# Reshaping a minibinder against a Bacillaceae CC/Se motif protein

The surface this binder covers is a stretch of β-strands and their neighboring loops, where exposed phenylalanines lie among acidic side chains and open backbone groups. It belongs to a CC/Se motif family (seleno)protein from Bacillaceae, and the binder is a helical miniprotein of 79 residues. Every structure and change in binding described here is computed, not measured.

Target sequence: MLVNVNSETRQWIRKNGGAVTLSPFQPFGRSSRSLIDVELSFEKPVEAEGYHLIEVKDIQVYVHPSLEVKKAAAIKINGYGPFRHLSVSGFKRFKKKSVI

Starting binder: SLNMLKRLLRYMNQKFGVERYTKRILKIVEKHPSLAEIAIEKVRGVLMEAYERGMKSSMAEETAEELEDIIKELAREAQ

In silico complex, binder last:
Amino acid sequence: MLVNVNSETRQWIRKNGGAVTLSPFQPFGRSSRSLIDVELSFEKPVEAEGYHLIEVKDIQVYVHPSLEVKKAAAIKINGYGPFRHLSVSGFKRFKKKSVI
Amino acid sequence: SLNMLKRLLRYMNQKFGVERYTKRILKIVEKHPSLAEIAIEKVRGVLMEAYERGMKSSMAEETAEELEDIIKELAREAQ
């Protein structure tokens, strides 16, 4: 698995401890409209041995094994000025489909 | 729970870059833990609307400010 992290984004990660963790997250819970998306955290995972560790230059990217790459995975800076933030792309996001 | 609220607010910021609002919302609820479940409901409502209707970043800032104002008022009523 390859995760693209450009120089500016790596600098941001270094300022926040040098590691990021990508985990599955259900923002709406287990409702019929549940979405499984990707949560980004600067904390190392509690059980790091269960995660894929990808070293990107001088930073560490922990990836939960249930995450599947849809296209080239990336962590990027989005937004301008005070609204700058890290975003994640390239992983599959699962949506519950109606059985009927 | 307060943990779920923290994760939801982190996720909201990851999508919209509204950290200054989500940080303030979390601080309010940390002082008034009884608000955690209603705050979760409000944050999920914002995220669901954004998901279904394609909310843009500029509209997300306005919505985040309104959400903070709602939580502030609820905290005042709880005192």
């Amino acid at each position: 698995m390859l995760v693209n992290v450009n120089s500016e984004t790596r600098q941001w990660i270094r300022k926040n401890g040098g590691a990021v963790t990508l985990s599955p997250f259900q923002p709406f819970g287990r409702s019929s409209r549940s979405l499984i998306d990707v949560e980004l955290s600067f904390e190392k995972p509690v059980e790091a041995e269960g995660y894929h560790l990808i070293e990107v230059k001088d930073i560490q990217v922990y990836v939960h094994p249930s995450l599947e790459v849809k296209k080239a995975a990336a962590i990027k800076i989005n937004g301008y000025g005070p609204f700058r933030h890290l975003s994640v792309s390239g992983f599959k996001r699962f949506k519950k489909k109606s059985v009927i | 729970s307060l943990n779920m609220l923290k994760r939801l607010l982190r996720y909201m910021n990851q999508k919209f870059g509204v950290e200054r609002y989500t940080k303030r919302i979390l601080k309010i609820v940390e002082k008034h833990p009884s608000l955690a479940e209603i705050a979760i409901e409000k944050v999920r409502g914002v995220l669901m609307e954004a998901y279904e209707r394609g909310m843009k970043s500029s509209m997300a800032e306005e919505t985040a400010e309104e959400l903070e104002d709602i939580i502030k008022e609820l905290a005042r009523e709880a005192q």

Each mutant is made from, and compared with, the best design so far, called the parent. Residues belong to the binder unless marked as the target's.

## p.Arg7Phe

The prediction for p.Arg7Phe with the target is highly unfavorable. In the parent, Arg7 of helix 1 lies against target Phe25 and forms a salt bridge with target Glu39. Phenylalanine offers a ring but no charge, a likely reason the mutant cannot be placed reliably on the target. Arg7 stays.

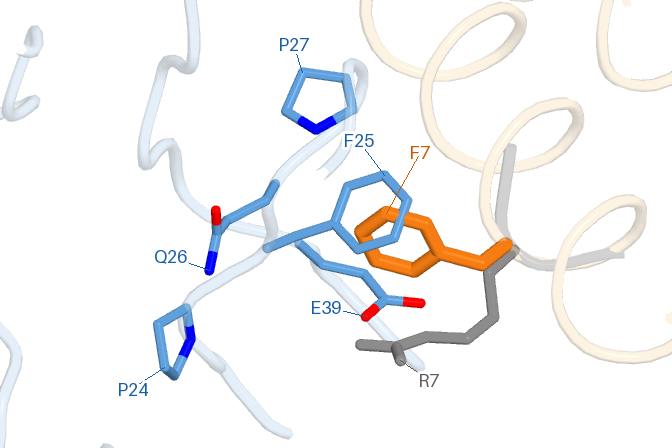
p.Arg7Phe overlaid on the parent's pose near target Phe25 and Glu39, with the old side chain gray, the new one orange and target residues blue. Dashes in these pictures mark polar contacts in a single prediction; some don't hold up in repeat predictions, and the text doesn't count them.

## p.Met4Phe/p.Glu61Leu

Our calculations indicate that p.Met4Phe/p.Glu61Leu favors complex formation. In helix 1, Met4 only grazes target Phe25, whereas Phe4 rests against it. In helix 4, Leu61 keeps the contact with target Phe83 and replaces a carboxylate with hydrocarbon. Both swaps plausibly suit aromatic partners, though their contributions cannot be separated. Despite losing the salt bridge between Glu52 and target Arg33, this mutant becomes the parent.

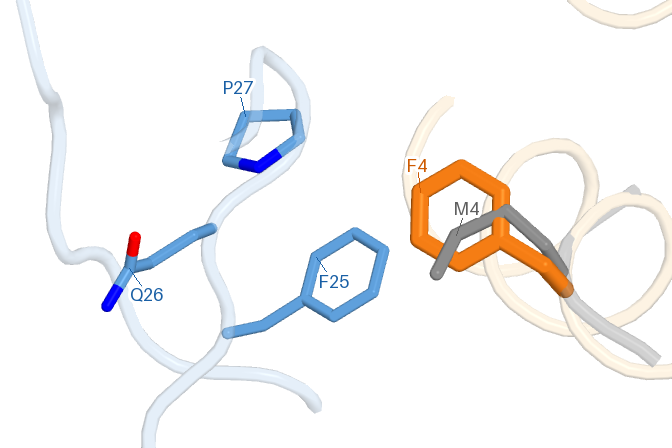
p.Met4Phe beside target Phe25, Gln26 and Pro27.

## p.Lys15His/p.Phe16Asp

The p.Lys15His/p.Phe16Asp mutant is predicted to bind much worse, and its position on the target is uncertain. In helix 1, Lys15 pairs with target Asp37, although it also sits near the positive target Arg93, and Phe16 brushes target His85. The mostly neutral histidine may forfeit the salt bridge, while aspartate puts charge in place of a hydrophobic ring. Neither swap is kept.

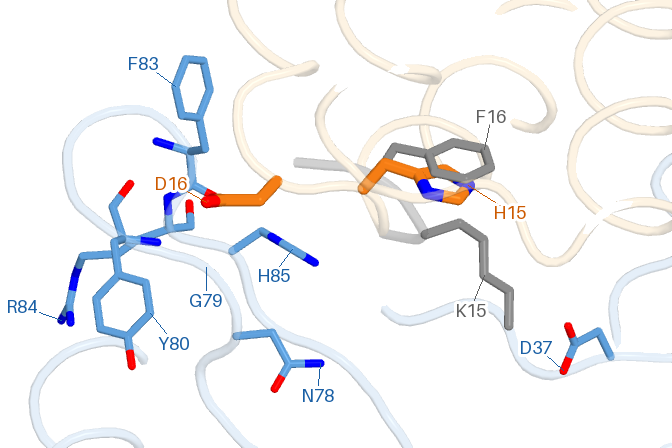
p.Lys15His/p.Phe16Asp overlaid on the parent's pose near target Asp37, Phe83 and His85.

## p.Met48Phe

For binding, p.Met48Phe is predicted to be inconsequential. Both side chains reach from helix 3 to target Phe28, so this loop residue seems about equally content with a flexible hydrophobic partner or an aromatic one. The parent keeps Met48.

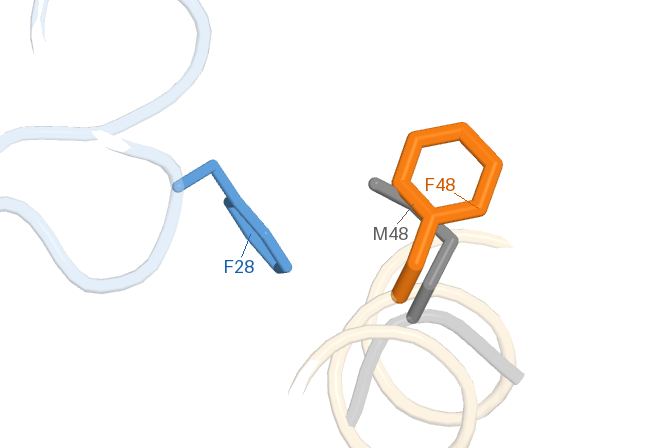
p.Met48Phe next to target Phe28.

## p.Tyr11Val/p.Gln14Trp

Relative to the parent, p.Tyr11Val/p.Gln14Trp makes the modelled interaction far weaker, with no dependable binding arrangement. Tyr11 covers target Phe25 and Pro27 and hydrogen-bonds to target Asp37. Gln14, also in helix 1, bonds to the backbone of target Val38 and Leu40. Valine lacks tyrosine's reach and hydroxyl, and tryptophan lacks glutamine's amide, so either could be responsible. Both are dropped.

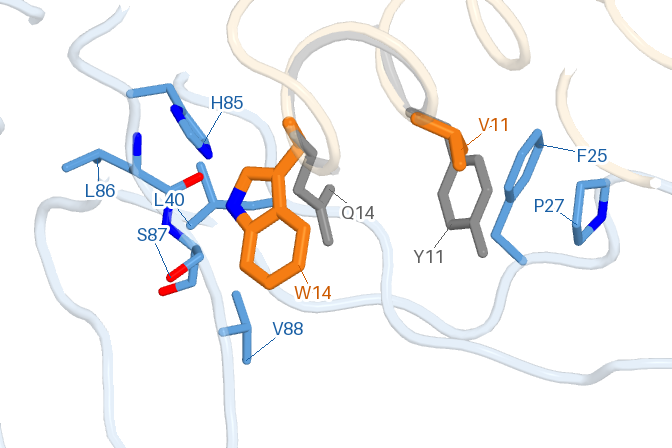
p.Tyr11Val/p.Gln14Trp overlaid on the parent's pose near target Phe25, Pro27, Leu40 and His85.

## p.Gly17Gln/p.Met48Thr

The computed verdict on p.Gly17Gln/p.Met48Thr is very unfavorable, and the complex is poorly defined. Gly17 sits in a loop, skimming target Pro82, Phe83 and His85, where a side chain might crowd the interface or strain the turn. Threonine at 48 may be too short to cover target Phe28 as methionine does. The parent stands.

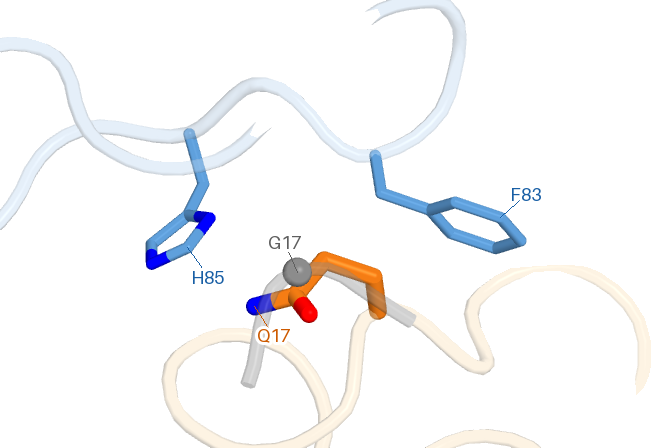
p.Gly17Gln near target Phe83 and His85.

## p.Tyr51Gln

Calculations suggest that p.Tyr51Gln is neutral toward complex formation. Tyr51 of helix 3 touches the target in the starting design but has no consistent contact in this parent, and Gln51 only brushes target Phe28, Leu35 and Lys95. A new salt bridge between Arg10 and target Glu43 brings no evident net gain. Tyr51 remains.

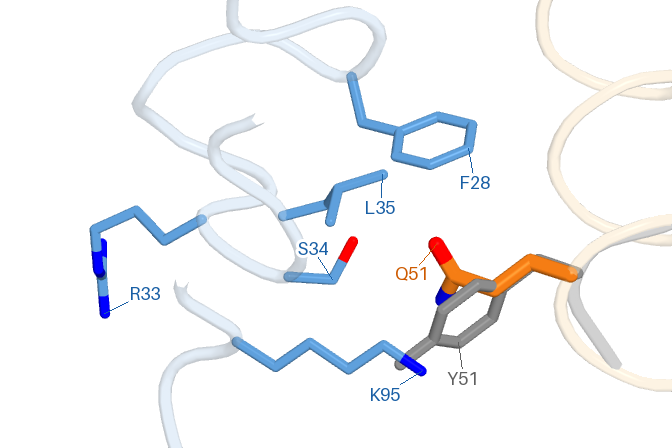
p.Tyr51Gln near target Phe28, Leu35 and Lys95.

## p.Arg7Ile

The p.Arg7Ile mutant is expected to bind far worse, and it finds no trustworthy placement. Isoleucine could in principle offer hydrocarbon to target Phe25, but it is short, branched and unable to pair with target Glu39. The swap is discarded.

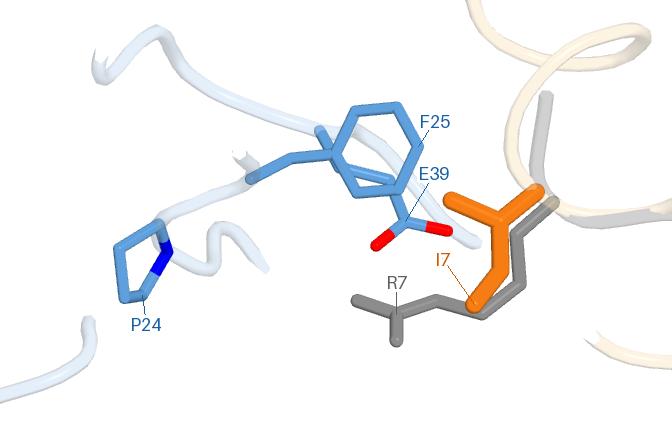
p.Arg7Ile overlaid on the parent's pose near target Pro24, Phe25 and Glu39.

## p.Arg7Tyr

For predicted binding, p.Arg7Tyr is very harmful. A tyrosine hydroxyl can hydrogen-bond to a carboxylate, yet the complex again cannot be modelled with confidence. A neutral donor apparently does not replace arginine's charge beside target Glu39, and the parent is unchanged.

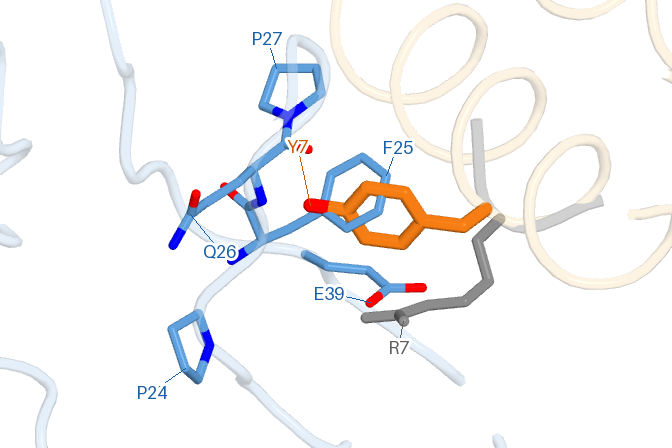
p.Arg7Tyr overlaid on the parent's pose near target Phe25, Pro27 and Glu39.

## p.Arg7Trp

Compared with the parent, p.Arg7Trp greatly weakens the computed interaction and leaves the docking uncertain. Indole supplies a broad surface and a hydrogen-bond donor, but no charge. The substitutes tried here all share that lack, which suggests that the salt bridge to target Glu39 matters, perhaps along with arginine's long, flexible shape. Arg7 is retained.

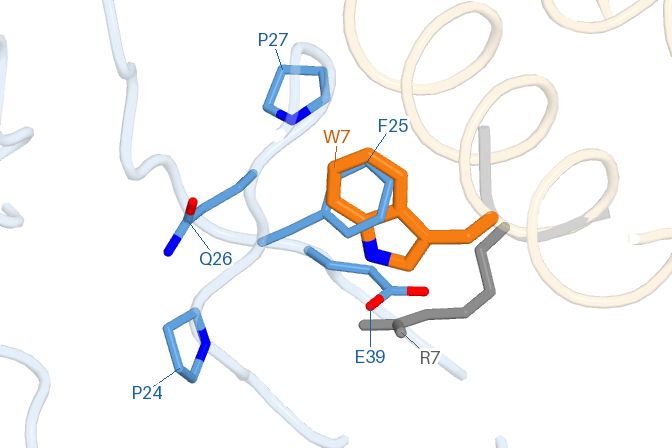
p.Arg7Trp overlaid on the parent's pose near target Phe25, Pro27 and Glu39.

## p.Leu47Val

The prediction for p.Leu47Val is unfavorable. Valine still meets target Phe28 from helix 3, and elsewhere Arg7 gains a hydrogen bond to the backbone of target Pro24 while Arg10 pairs with target Glu43. These contacts do not explain the decline. Valine's shorter reach or lower helix propensity might, and Leu47 is kept.

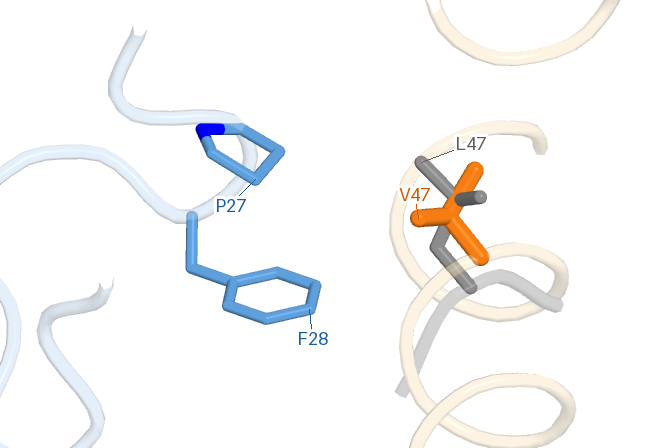
p.Leu47Val beside target Pro27 and Phe28.

## p.Lys15Arg/p.Leu47Ala

Our calculations indicate that p.Lys15Arg/p.Leu47Ala heavily disfavors complex formation, leaving no credible pose. Arginine preserves the charge facing target Asp37 but could bring a bulkier cation close to target Arg93. Alanine removes most of the side chain that meets target Phe28, in keeping with the valine result, though neither swap is isolated here. Neither goes forward.

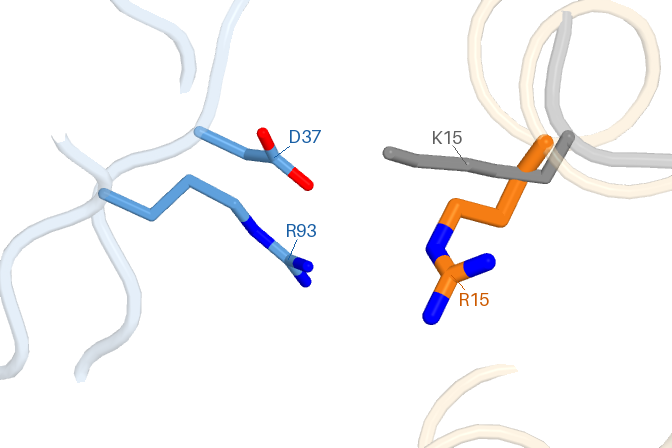
p.Lys15Arg near target Asp37 and Arg93.

## p.Gln14Asn

The p.Gln14Asn mutant is predicted to bind better. Gln14 hydrogen-bonds to the backbone of target Val38 and Leu40 and leans on target Glu39. Asn14, one methylene shorter, keeps the bond to target Leu40, nestles against that residue and uses its own backbone to bond to target His85. Nearby, Arg7 bonds to the backbone of target Pro24, and Arg10 gains contact with target Glu39 and a salt bridge to target Glu43. The shorter amide may let helix 1 sit more snugly on the strands. This is the new parent.

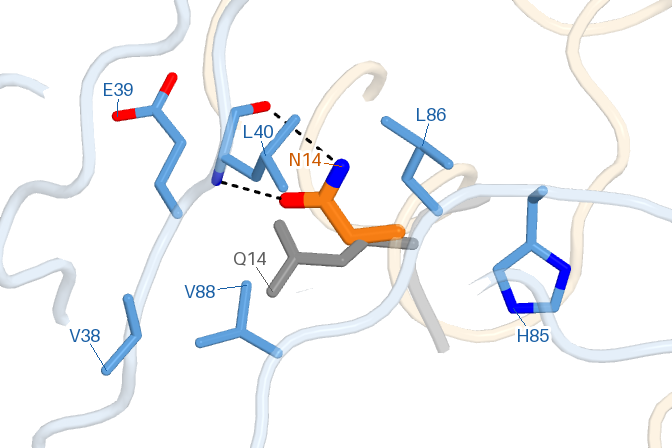
p.Gln14Asn among target Val38, Glu39, Leu40 and His85.

## p.Tyr11Met/p.Ser57Thr

In the model, p.Tyr11Met/p.Ser57Thr is highly detrimental to binding. Met11 touches target Phe25, Asp37, Val38 and Glu39, but gives up tyrosine's contact with target Pro27 and its hydrogen bond to target Asp37. In helix 4, Thr57 reaches target Phe83, which serine does not, and Tyr51 now meets target Pro27. The losses at 11 are a plausible but unproven cause. Both swaps are set aside.

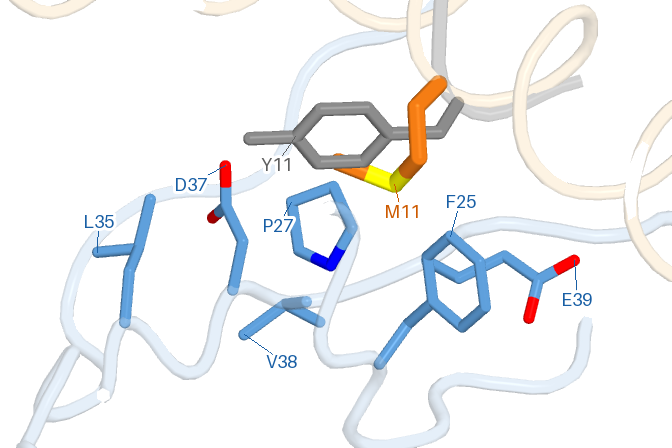
p.Tyr11Met among target Phe25, Pro27, Asp37 and Glu39.

## p.Arg20Glu

Relative to the parent, p.Arg20Glu makes the predicted interaction neither stronger nor weaker. Arg20 of helix 2 meets target Phe83 in the starting design, but here neither it nor glutamate holds a lasting contact. That probably explains why even a charge reversal passes unnoticed. Arg20 stays.

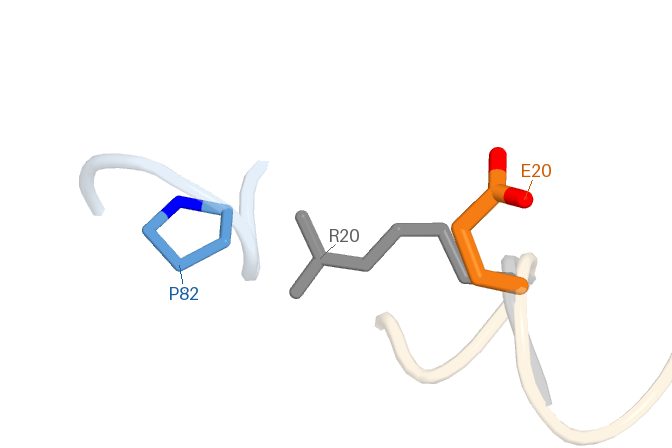
p.Arg20Glu with target Pro82.

## p.Asn14Trp/p.Leu61Tyr

The outlook for p.Asn14Trp/p.Leu61Tyr is computed to be very unfavorable, with no reliable pose. Tryptophan replaces the small amide bonded to the backbone of target Leu40, and tyrosine enlarges the residue facing target Phe83. Both mutants carrying Trp14 fare badly, hinting at crowding, but each includes another swap. The parent is kept.

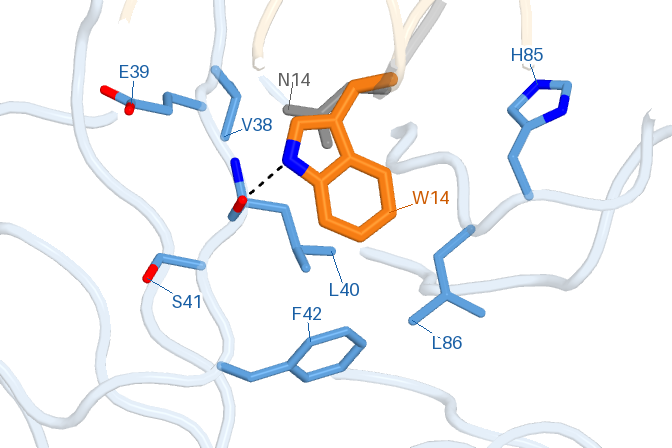
p.Asn14Trp near target Val38, Leu40 and His85.

## p.Tyr11His

By our calculations, p.Tyr11His sharply disfavors complex formation. Histidine still touches target Phe25 and hydrogen-bonds to target Asp37, but it misses target Pro27, and Arg10 loses its salt bridge to target Glu43. The hydrogen bond alone therefore seems insufficient. Met11 also misses that proline, suggesting that tyrosine's full ring matters. Tyr11 is retained.

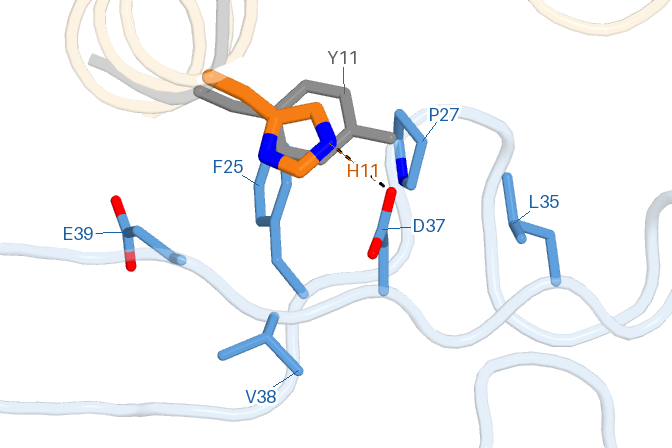
p.Tyr11His near target Phe25, Pro27 and Asp37.

## p.Leu61Pro

The p.Leu61Pro mutant is predicted to bind far better. Proline keeps leucine's contact with target Phe83, and Ala60 and Ala64 now join it around that ring. Proline usually disrupts helices, but here it may reshape helix 4 locally so that these small side chains cradle the phenylalanine. The swap is kept.

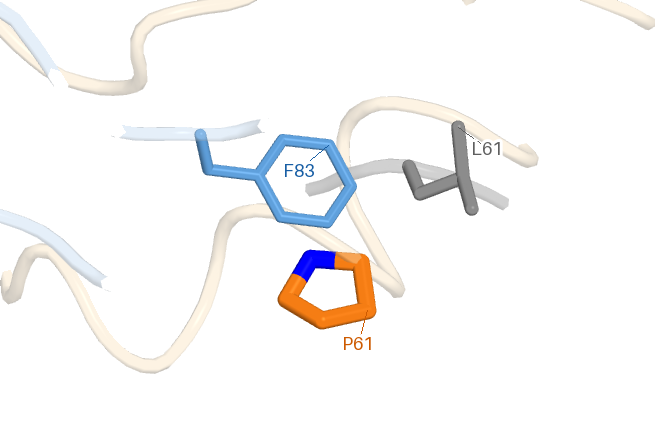
p.Leu61Pro against target Phe83.

## The resulting design

The best design overall is p.Met4Phe/p.Gln14Asn/p.Glu61Pro relative to the start. It is predicted to bind far better than the starting binder, with a confidently modelled interface.

Final binder: SLNFLKRLLRYMNNKFGVERYTKRILKIVEKHPSLAEIAIEKVRGVLMEAYERGMKSSMAPETAEELEDIIKELAREAQ

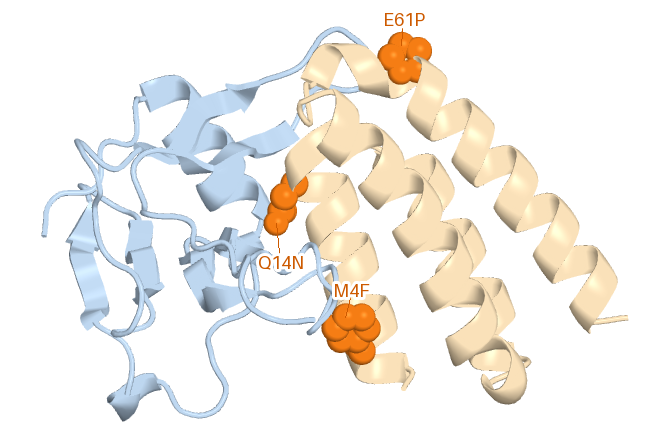
The whole final complex, with the target pale blue, the binder pale orange and side chains that differ from the start as orange spheres.

## What this target wants from a binder

The predictions favor a helix 1 that combines nonpolar cover with well-placed polar groups. Position 7 wants arginine, lying across target Phe25 and pairing with target Glu39. Position 11 wants tyrosine, spanning target Phe25 and Pro27 while bonding to target Asp37. Position 14 does best with asparagine against the backbone of target Leu40. Phe4 and Leu8 add hydrophobic cover, while Arg10 and Lys15 pair with target Glu39 and Asp37, although these roles are not tested singly.

The target's loop phenylalanines appear to want close nonpolar partners. At target Phe28, the models prefer leucine to valine at 47 and accept methionine or phenylalanine at 48. At target Phe83, they favor proline at 61, flanked by Ala60 and Ala64. Positions 20 and 51 tolerate the swaps tried.

The predictions argue against uncharged hydrophobic or aromatic residues at 7, smaller side chains at 11 and shortening Leu47. Tryptophan at 14 and changes at 15 to 17 also warrant caution, though that evidence comes only from paired swaps.